A nanobody against a DUF6538 domain

A lysine projecting from a helix, next to a proline and a run of leucines, marked the modelled binding site on this DUF6538 domain-containing protein from Oceanospirillales. Two arginines flanked the hydrophobic patch, and a loop carrying an aspartate lay at its edge. The binder was a nanobody of 112 residues. All structures and binding effects described here came from computation, and none was measured.

Target sequence: MLHKLVQKHHPFVVLRGNTYYFRYALPLHLRKLGPTLPAEVKRSLSTDSFTEAVSMVGAKFPLIKLLRRCQDASVIQSLLGRLVDFSAQLKDWVDE

Starting nanobody: EVQLVESGGGLVQAGGSLRLSCVASGIIISSNIMAWYRQPPGNERDWVATILKSVTEYADSVKGRFTVSRDNAKNTLYLQMNSLEPEDTATYYCWDFNHQIWGQGTLVTVSS

A model of the two together, with the target as the first chain:
Amino acid sequence: MLHKLVQKHHPFVVLRGNTYYFRYALPLHLRKLGPTLPAEVKRSLSTDSFTEAVSMVGAKFPLIKLLRRCQDASVIQSLLGRLVDFSAQLKDWVDE
Amino acid sequence: EVQLVESGGGLVQAGGSLRLSCVASGIIISSNIMAWYRQPPGNERDWVATILKSVTEYADSVKGRFTVSRDNAKNTLYLQMNSLEPEDTATYYCWDFNHQIWGQGTLVTVSS
């Protein structure tokens, strides 16, 4: 019971063992735009911290909203590339 | 030298309009995913708008009032802000998702 009450839910954040992953399932209407489009994209966030995982995925929300408006498979592919790129952290602002 | 430089901020009365510019140098932004963010005084940076080619999306709080665009010949991103409200007061930042760089920001103050 307590485990279920503590289990956090956040869109696109999935726990696999001790590591959080970003997972985004492409809506059907987007997948239909091109045969090379994947059914989903998935990337390890390389963290066991839910708070850190949520922050990392939160930074991608503007890309997810933009992707929903796309009508061109090549544009979607470009967005998916940026969507799974966690090479830069959620930024502390360089000027602080 | 890779830079994004915002300009066009200032003091404006509620209901007024401003156009912000973000000039890119050292990179070409025409095919990049570009965005505007804003940081209200004492608060975190909030997403405002994103553009890739002709596709745009906006935060709910600015939809219908703000328009993001770009001029590829000038390597410049724009934010047209209409029907400004005091809650729009913030430092506005340009962001390039592809190169992951910020501009220095331009301050917009909306008085009632």
């Amino acid at each position: 019971m307590l485990h279920k009450l503590v289990q956090k839910h956040h869109p696109f954040v999935v726990l696999r063992g001790n590591t959080y992953y970003f997972r985004y399932a492409l809506p059907l209407h987007l997948r239909k735009l091109g045969p090379t489009l994947p059914a989903e994209v998935k990337r390890s966030l390389s963290t066991d911290s839910f708070t850190e995982a949520v922050s990392m995925v939160g930074a991608k929300f503007p890309l997810i909203k933009l992707l929903r408006r796309c009508q061109d498979a090549s544009v979607i592919q470009s967005l998916l590339g940026r969507l799974v790129d966690f090479s830069a952290q959620l930024k502390d602002w360089v000027d602080e | 030298e890779v830079q994004l430089v915002e300009s066009g901020g200032g003091l404006v009365q509620a209901g007024g309009s401003l156009r912000l510019s973000c000039v890119a140098s050292g990179i070409i932004i025409s095919s990049n995913i570009m965005a505007w963010y804003r940081q209200p005084p004492g608060n975190e940076r909030d997403w405002v708008a994103t553009i890739l080619k002709s596709v745009t999306e906006y935060a709910d709080s600015v939809k219908g009032r703000f328009t993001v665009s770009r001029d590829n010949a000038k390597n410049t991103l724009y934010l047209q802000m209409n029907s400004l409200e005091p809650e729009d007061t913030a430092t506005y930042y340009c962001w390039d998702f592809n190169h992951q760089i910020w501009g220095q920001g331009t301050l917009v103050t909306v008085s009632s």

Residues are numbered sequentially along each chain, not by an antibody scheme. In the starting model, the nanobody's I33 in CDR1 lay against target L63, L79 and R82. In CDR2, T50, L52, V55 and E57 covered target K65, L66, R69, C70, V75 and L79, while the backbones of T56 and Y58 hydrogen-bonded to target R69 and K65, respectively. Framework W47 rested on target P62 and K65, and framework D60 formed a salt bridge with that lysine. In CDR3, F97 met target P62 and L63, N98 met R82, and Q100 reached the loop at D85 and A88. A script chose each mutation and applied it to the incumbent, the best design up to that point.

I33V, in CDR1, gave a better predicted binder. Valine is one carbon smaller than isoleucine, but it kept the branched, hydrophobic character that suits a leucine surface and touched the same target residues, L63, L79 and R82. Elsewhere, the nanobody's Y58 hydrogen bond and D60 salt bridge to target K65 both disappeared, so the contacts did not account for the gain. This design became the incumbent.

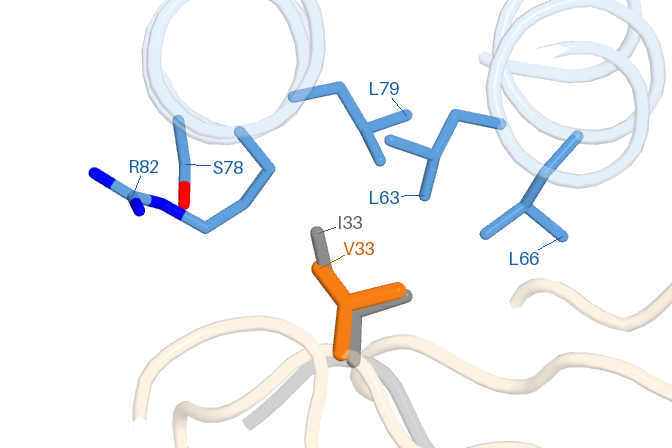
I33V near target L63, L79 and R82, with the old side chain in gray, the new one in orange and target residues in blue. Each close-up shows one of several predicted models, with close polar atoms joined by dashes; the description keeps to bonds found in a majority of the models.

With F97V in CDR3, predicted binding was much weaker. The phenylalanine had lain against target P62 and L63, and the valine variant could not be placed on the target with confidence. A broad aromatic face is a good partner for a proline ring and a leucine, and valine was probably too small to cover them. F97 stayed.

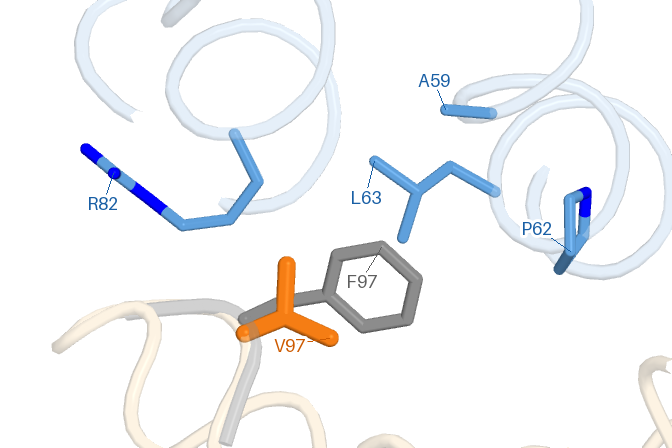
F97V superimposed on the incumbent's pose, near target P62 and L63.

E57L, in CDR2, was predicted to be very damaging. The glutamate had rested against target K65, L66 and R69, whereas the leucine design had no reliable bound model. Leucine might have suited L66, but it removed a negative charge from between two basic residues, which was the likely cost. The mutation was dropped.

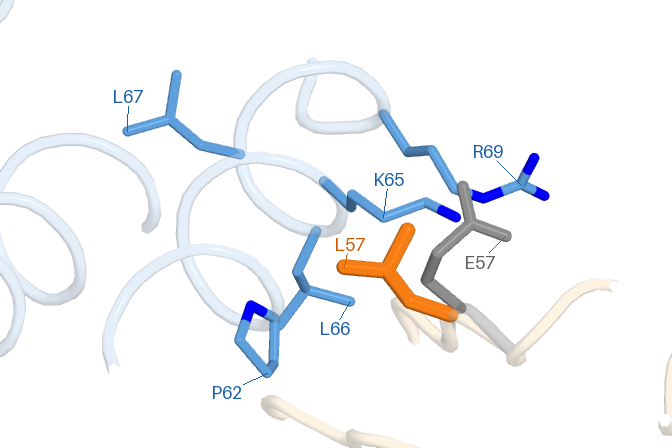
E57L superimposed on the incumbent's pose, among target K65, L66 and R69.

The CDR3 mutation Q100N was expected to make a far weaker binder. In the incumbent, the glutamine hydrogen-bonded to target D85 and S87 and to the backbone of A88, a residue it also leaned on. Asparagine carries the same amide on a chain one methylene shorter, and with it no convincing complex emerged. Lost reach to the loop was a plausible cause, and the incumbent stood.

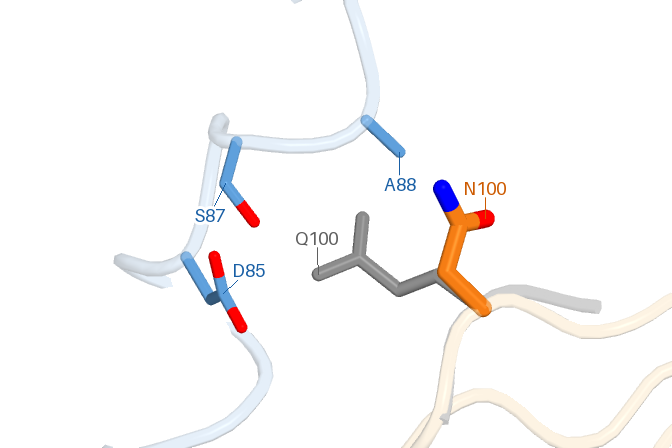
Q100N superimposed on the incumbent's pose, beside target D85, S87 and A88.

Q100R left predicted binding about where it was. In place of the glutamine's contacts, arginine formed a salt bridge with target D85, hydrogen-bonded to the backbone of D85 and S87, and touched Q89. The nanobody's Y58 and D60 also recovered their bonds to target K65, and W47 picked up target F61. However, the arginine came close to target K60, and repulsion between the two positive charges may have offset these additions. It was not carried forward.

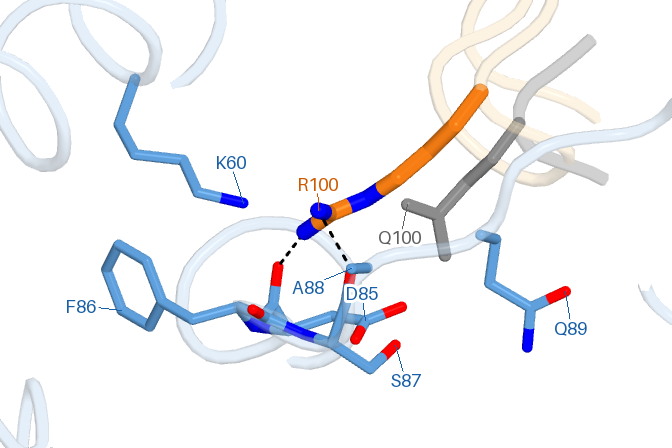
Q100R with target K60, D85, S87 and Q89.

Predicted binding was stronger with E57D in CDR2. The glutamate had lain along target K65, L66 and R69 without forming a salt bridge. Aspartate kept K65 and R69, lost L66 in this model, and made a salt bridge to K65, suggesting that the shorter chain put the carboxylate in a better place. Although the nanobody's Q100 lost its hydrogen bond to the backbone of target A88, the design took over as incumbent, now carrying I33V+E57D.

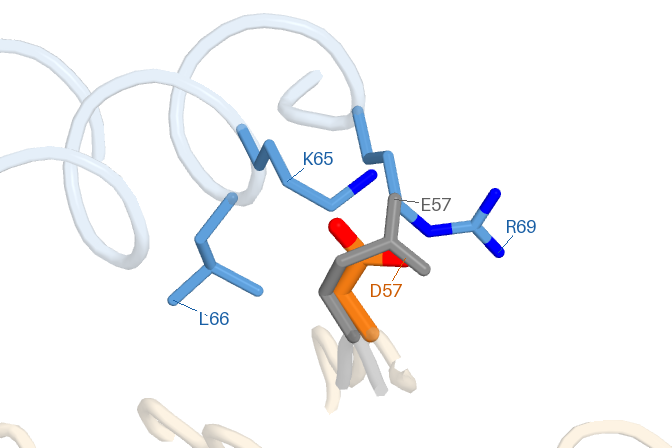
E57D among target K65, L66 and R69.

H99T, in CDR3, produced a much poorer predicted binder. The histidine had made no persistent contact with the target, yet the threonine design could not be docked with confidence. No lost contact explained this. An indirect effect on the shape of CDR3 was conceivable but was not shown, and H99 was kept.

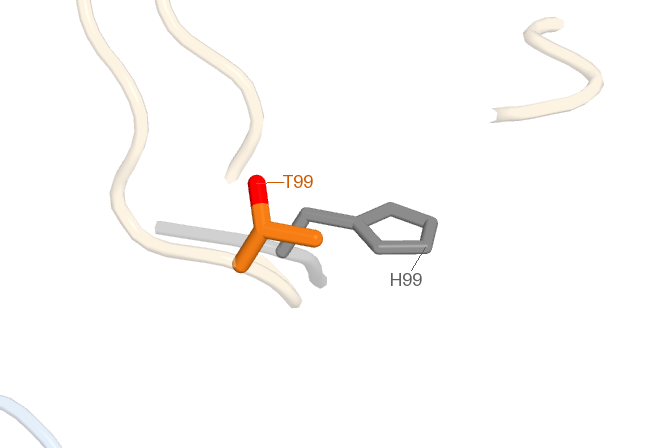
H99T superimposed on the incumbent's pose, with no target residue near enough to draw.

F97H was expected to hurt badly. The phenylalanine had covered target P62 and L63, while histidine touched L63 and R82 and left the proline. The nanobody's V33 also lost target L63, although Q100 regained its bond to the A88 backbone. Histidine is flat and aromatic but smaller and more polar. Taken with the valine result, this suggested that the position needed both size and hydrophobicity, and the incumbent retained its phenylalanine.

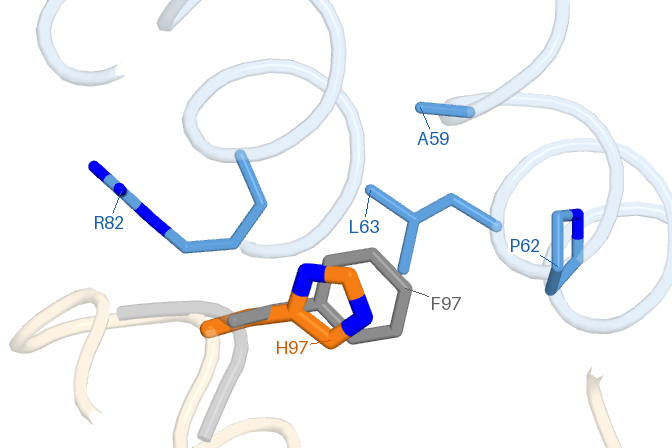
F97H near target P62, L63 and R82.

Q100K was predicted to be advantageous. In the current incumbent, the glutamine did no more than rest on target A88. Lysine formed a salt bridge with target D85, hydrogen-bonded to the backbone of D85 and S87, and lay against S87. An amino group on a long, flexible chain is well suited to a carboxylate surrounded by backbone carbonyls. Unlike arginine, it showed no close approach to target K60, which may be why it fared better, though the two were tested in different backgrounds. The incumbent became I33V+E57D+Q100K.

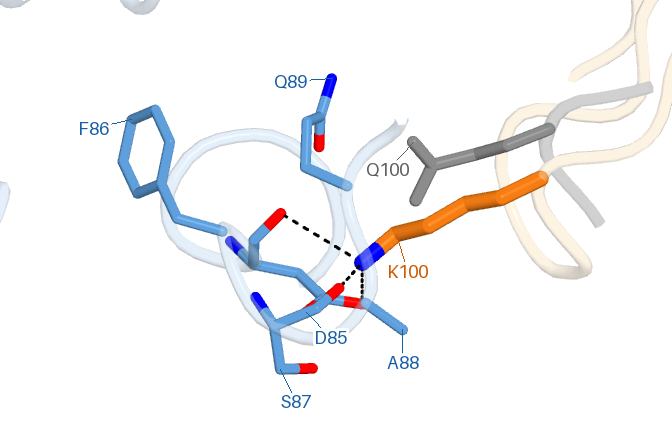
Q100K beside target D85, S87 and A88.

T56S, in CDR2, was predicted to be tolerated, with no clear gain. Threonine and serine both hydrogen-bonded to target R69 through their backbone, so the missing methyl group had little reason to matter. A new backbone hydrogen bond from the nanobody's K100 to target Q89 did not tip the balance, and T56 remained.

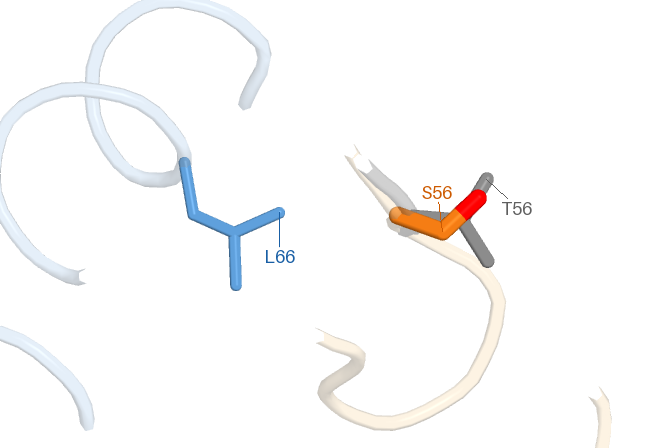
T56S with target L66 nearby.

H99T was tried again, now alongside K100, and predicted binding was essentially unchanged. Neither histidine nor threonine held a lasting contact with the target. The earlier loss therefore did not reflect a general need for histidine. Perhaps K100 anchored CDR3 well enough to absorb the change, or perhaps the earlier prediction was fragile. The incumbent was left as it was.

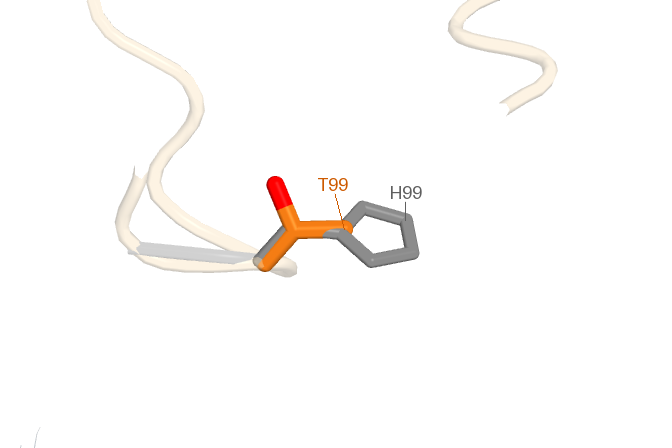
H99T, with no target residue within drawing distance.

The CDR1 mutation I29V gave neither a better nor a poorer predicted binder. The position had no stable contact with the target before or after, so trimming a carbon changed nothing evident at the interface. It was not adopted.

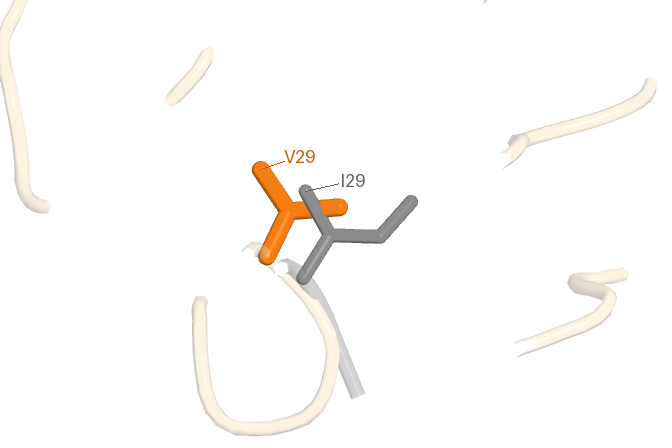
I29V, shown without target residues because none lies close enough.

The D57N design was expected to be a much weaker binder. In the incumbent, the aspartate touched target K65, L66 and R69 and held its salt bridge to K65. Asparagine still met L66 and R69, but exchanged the salt bridge for a hydrogen bond to the K65 backbone, and the nanobody's K100 lost its bond to the backbone of target S87. Since the two side chains are nearly the same shape, the result pointed to the charge, as the leucine result had. D57 stayed.

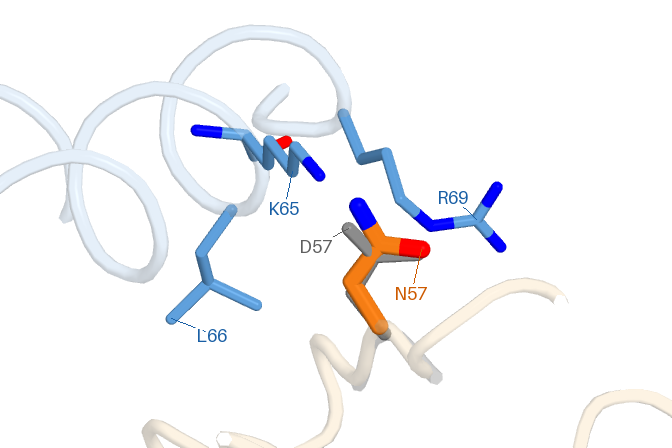
D57N among target K65, L66 and R69.

I28D, in CDR1, was expected neither to help nor to hurt. Replacing a hydrophobic side chain with an acid is a large chemical change, but neither residue engaged the target consistently. An added negative charge apparently did little away from the basic residues of the site, and the mutation was set aside.

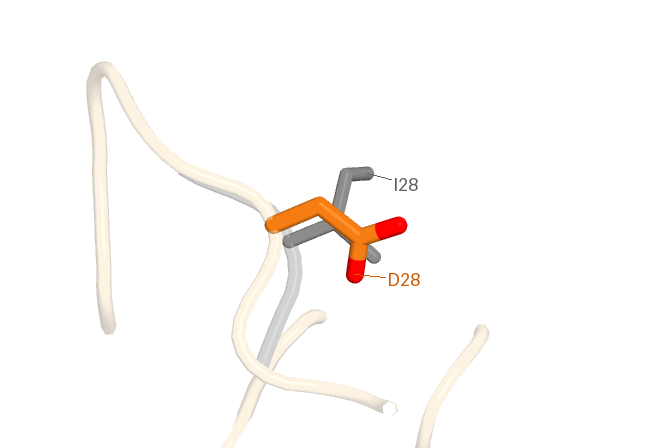
I28D, with no target residue close enough to show.

Predicted binding also held level with S31T in CDR1. Neither serine nor threonine made a sustained contact with the target. The nanobody's K63 came near the like-charged target K65 in this model, at no evident cost. The incumbent did not change.

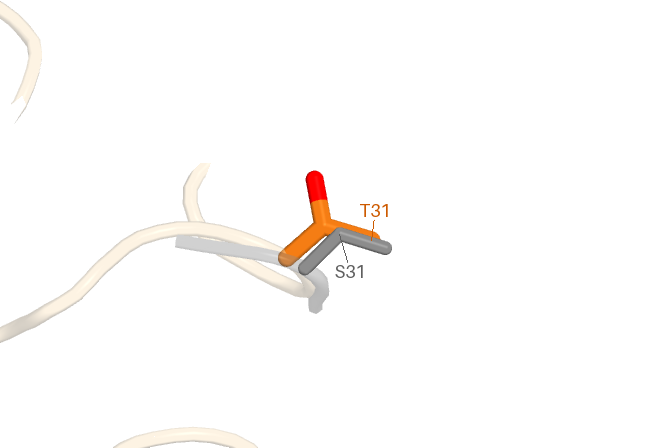
S31T, with no target residue in range to be drawn.

Y58S, in CDR2, was predicted to be tolerated, without improving on the incumbent. The tyrosine only grazed target K65, and serine did the same, so the aromatic ring seemed to contribute little. The nanobody's K63 again approached target K65. Y58 was retained.

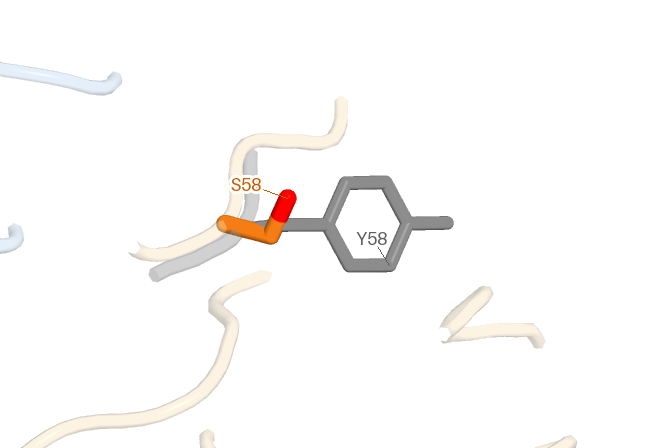
Y58S, with no target residue near enough to include.

Y58I made an about equally good predicted binder. Isoleucine gave up even the tyrosine's faint touch on target K65. With aromatic, small polar and branched side chains all faring alike, this position appeared permissive, and the incumbent stood.

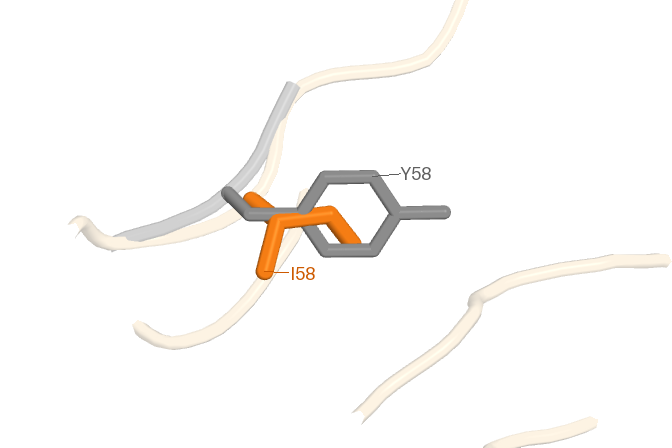
Y58I, shown with no target residue close by.

The best design overall was I33V+E57D+Q100K. It was a far better predicted binder than the starting nanobody, and its interface was modelled with confidence.

Final nanobody: EVQLVESGGGLVQAGGSLRLSCVASGIIISSNVMAWYRQPPGNERDWVATILKSVTDYADSVKGRFTVSRDNAKNTLYLQMNSLEPEDTATYYCWDFNHKIWGQGTLVTVSS

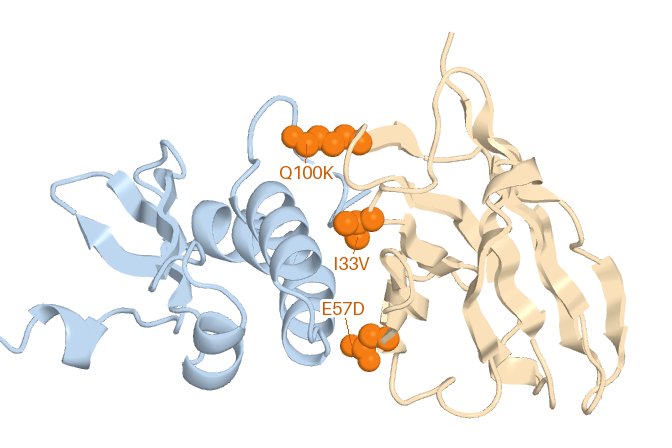
The whole final complex, with the target in pale blue, the nanobody in pale orange and side chains that differ from the start as orange spheres.

The predictions favored a hydrophobic center with a matching charge on either side. At nanobody position 97, they called for a large, nonpolar ring over target P62 and L63, where both valine and histidine were very costly. At 33, valine was preferred to isoleucine against target L63, L79 and R82. Position 57 needed an acid beside target K65 and R69, with aspartate ahead of glutamate and neutral replacements to be avoided. Position 100 did best with lysine reaching target D85 and the loop backbone, while arginine brought no gain and the short asparagine fared badly.

The nanobody's W47, T50, L52, V55 and N98 completed the modelled interface but were never varied, and position 56 contributed through its backbone. Positions 28, 29, 31 and 58 accepted the mutations tried without predicted benefit, and threonine at 99 was tolerated only in the design that carried K100.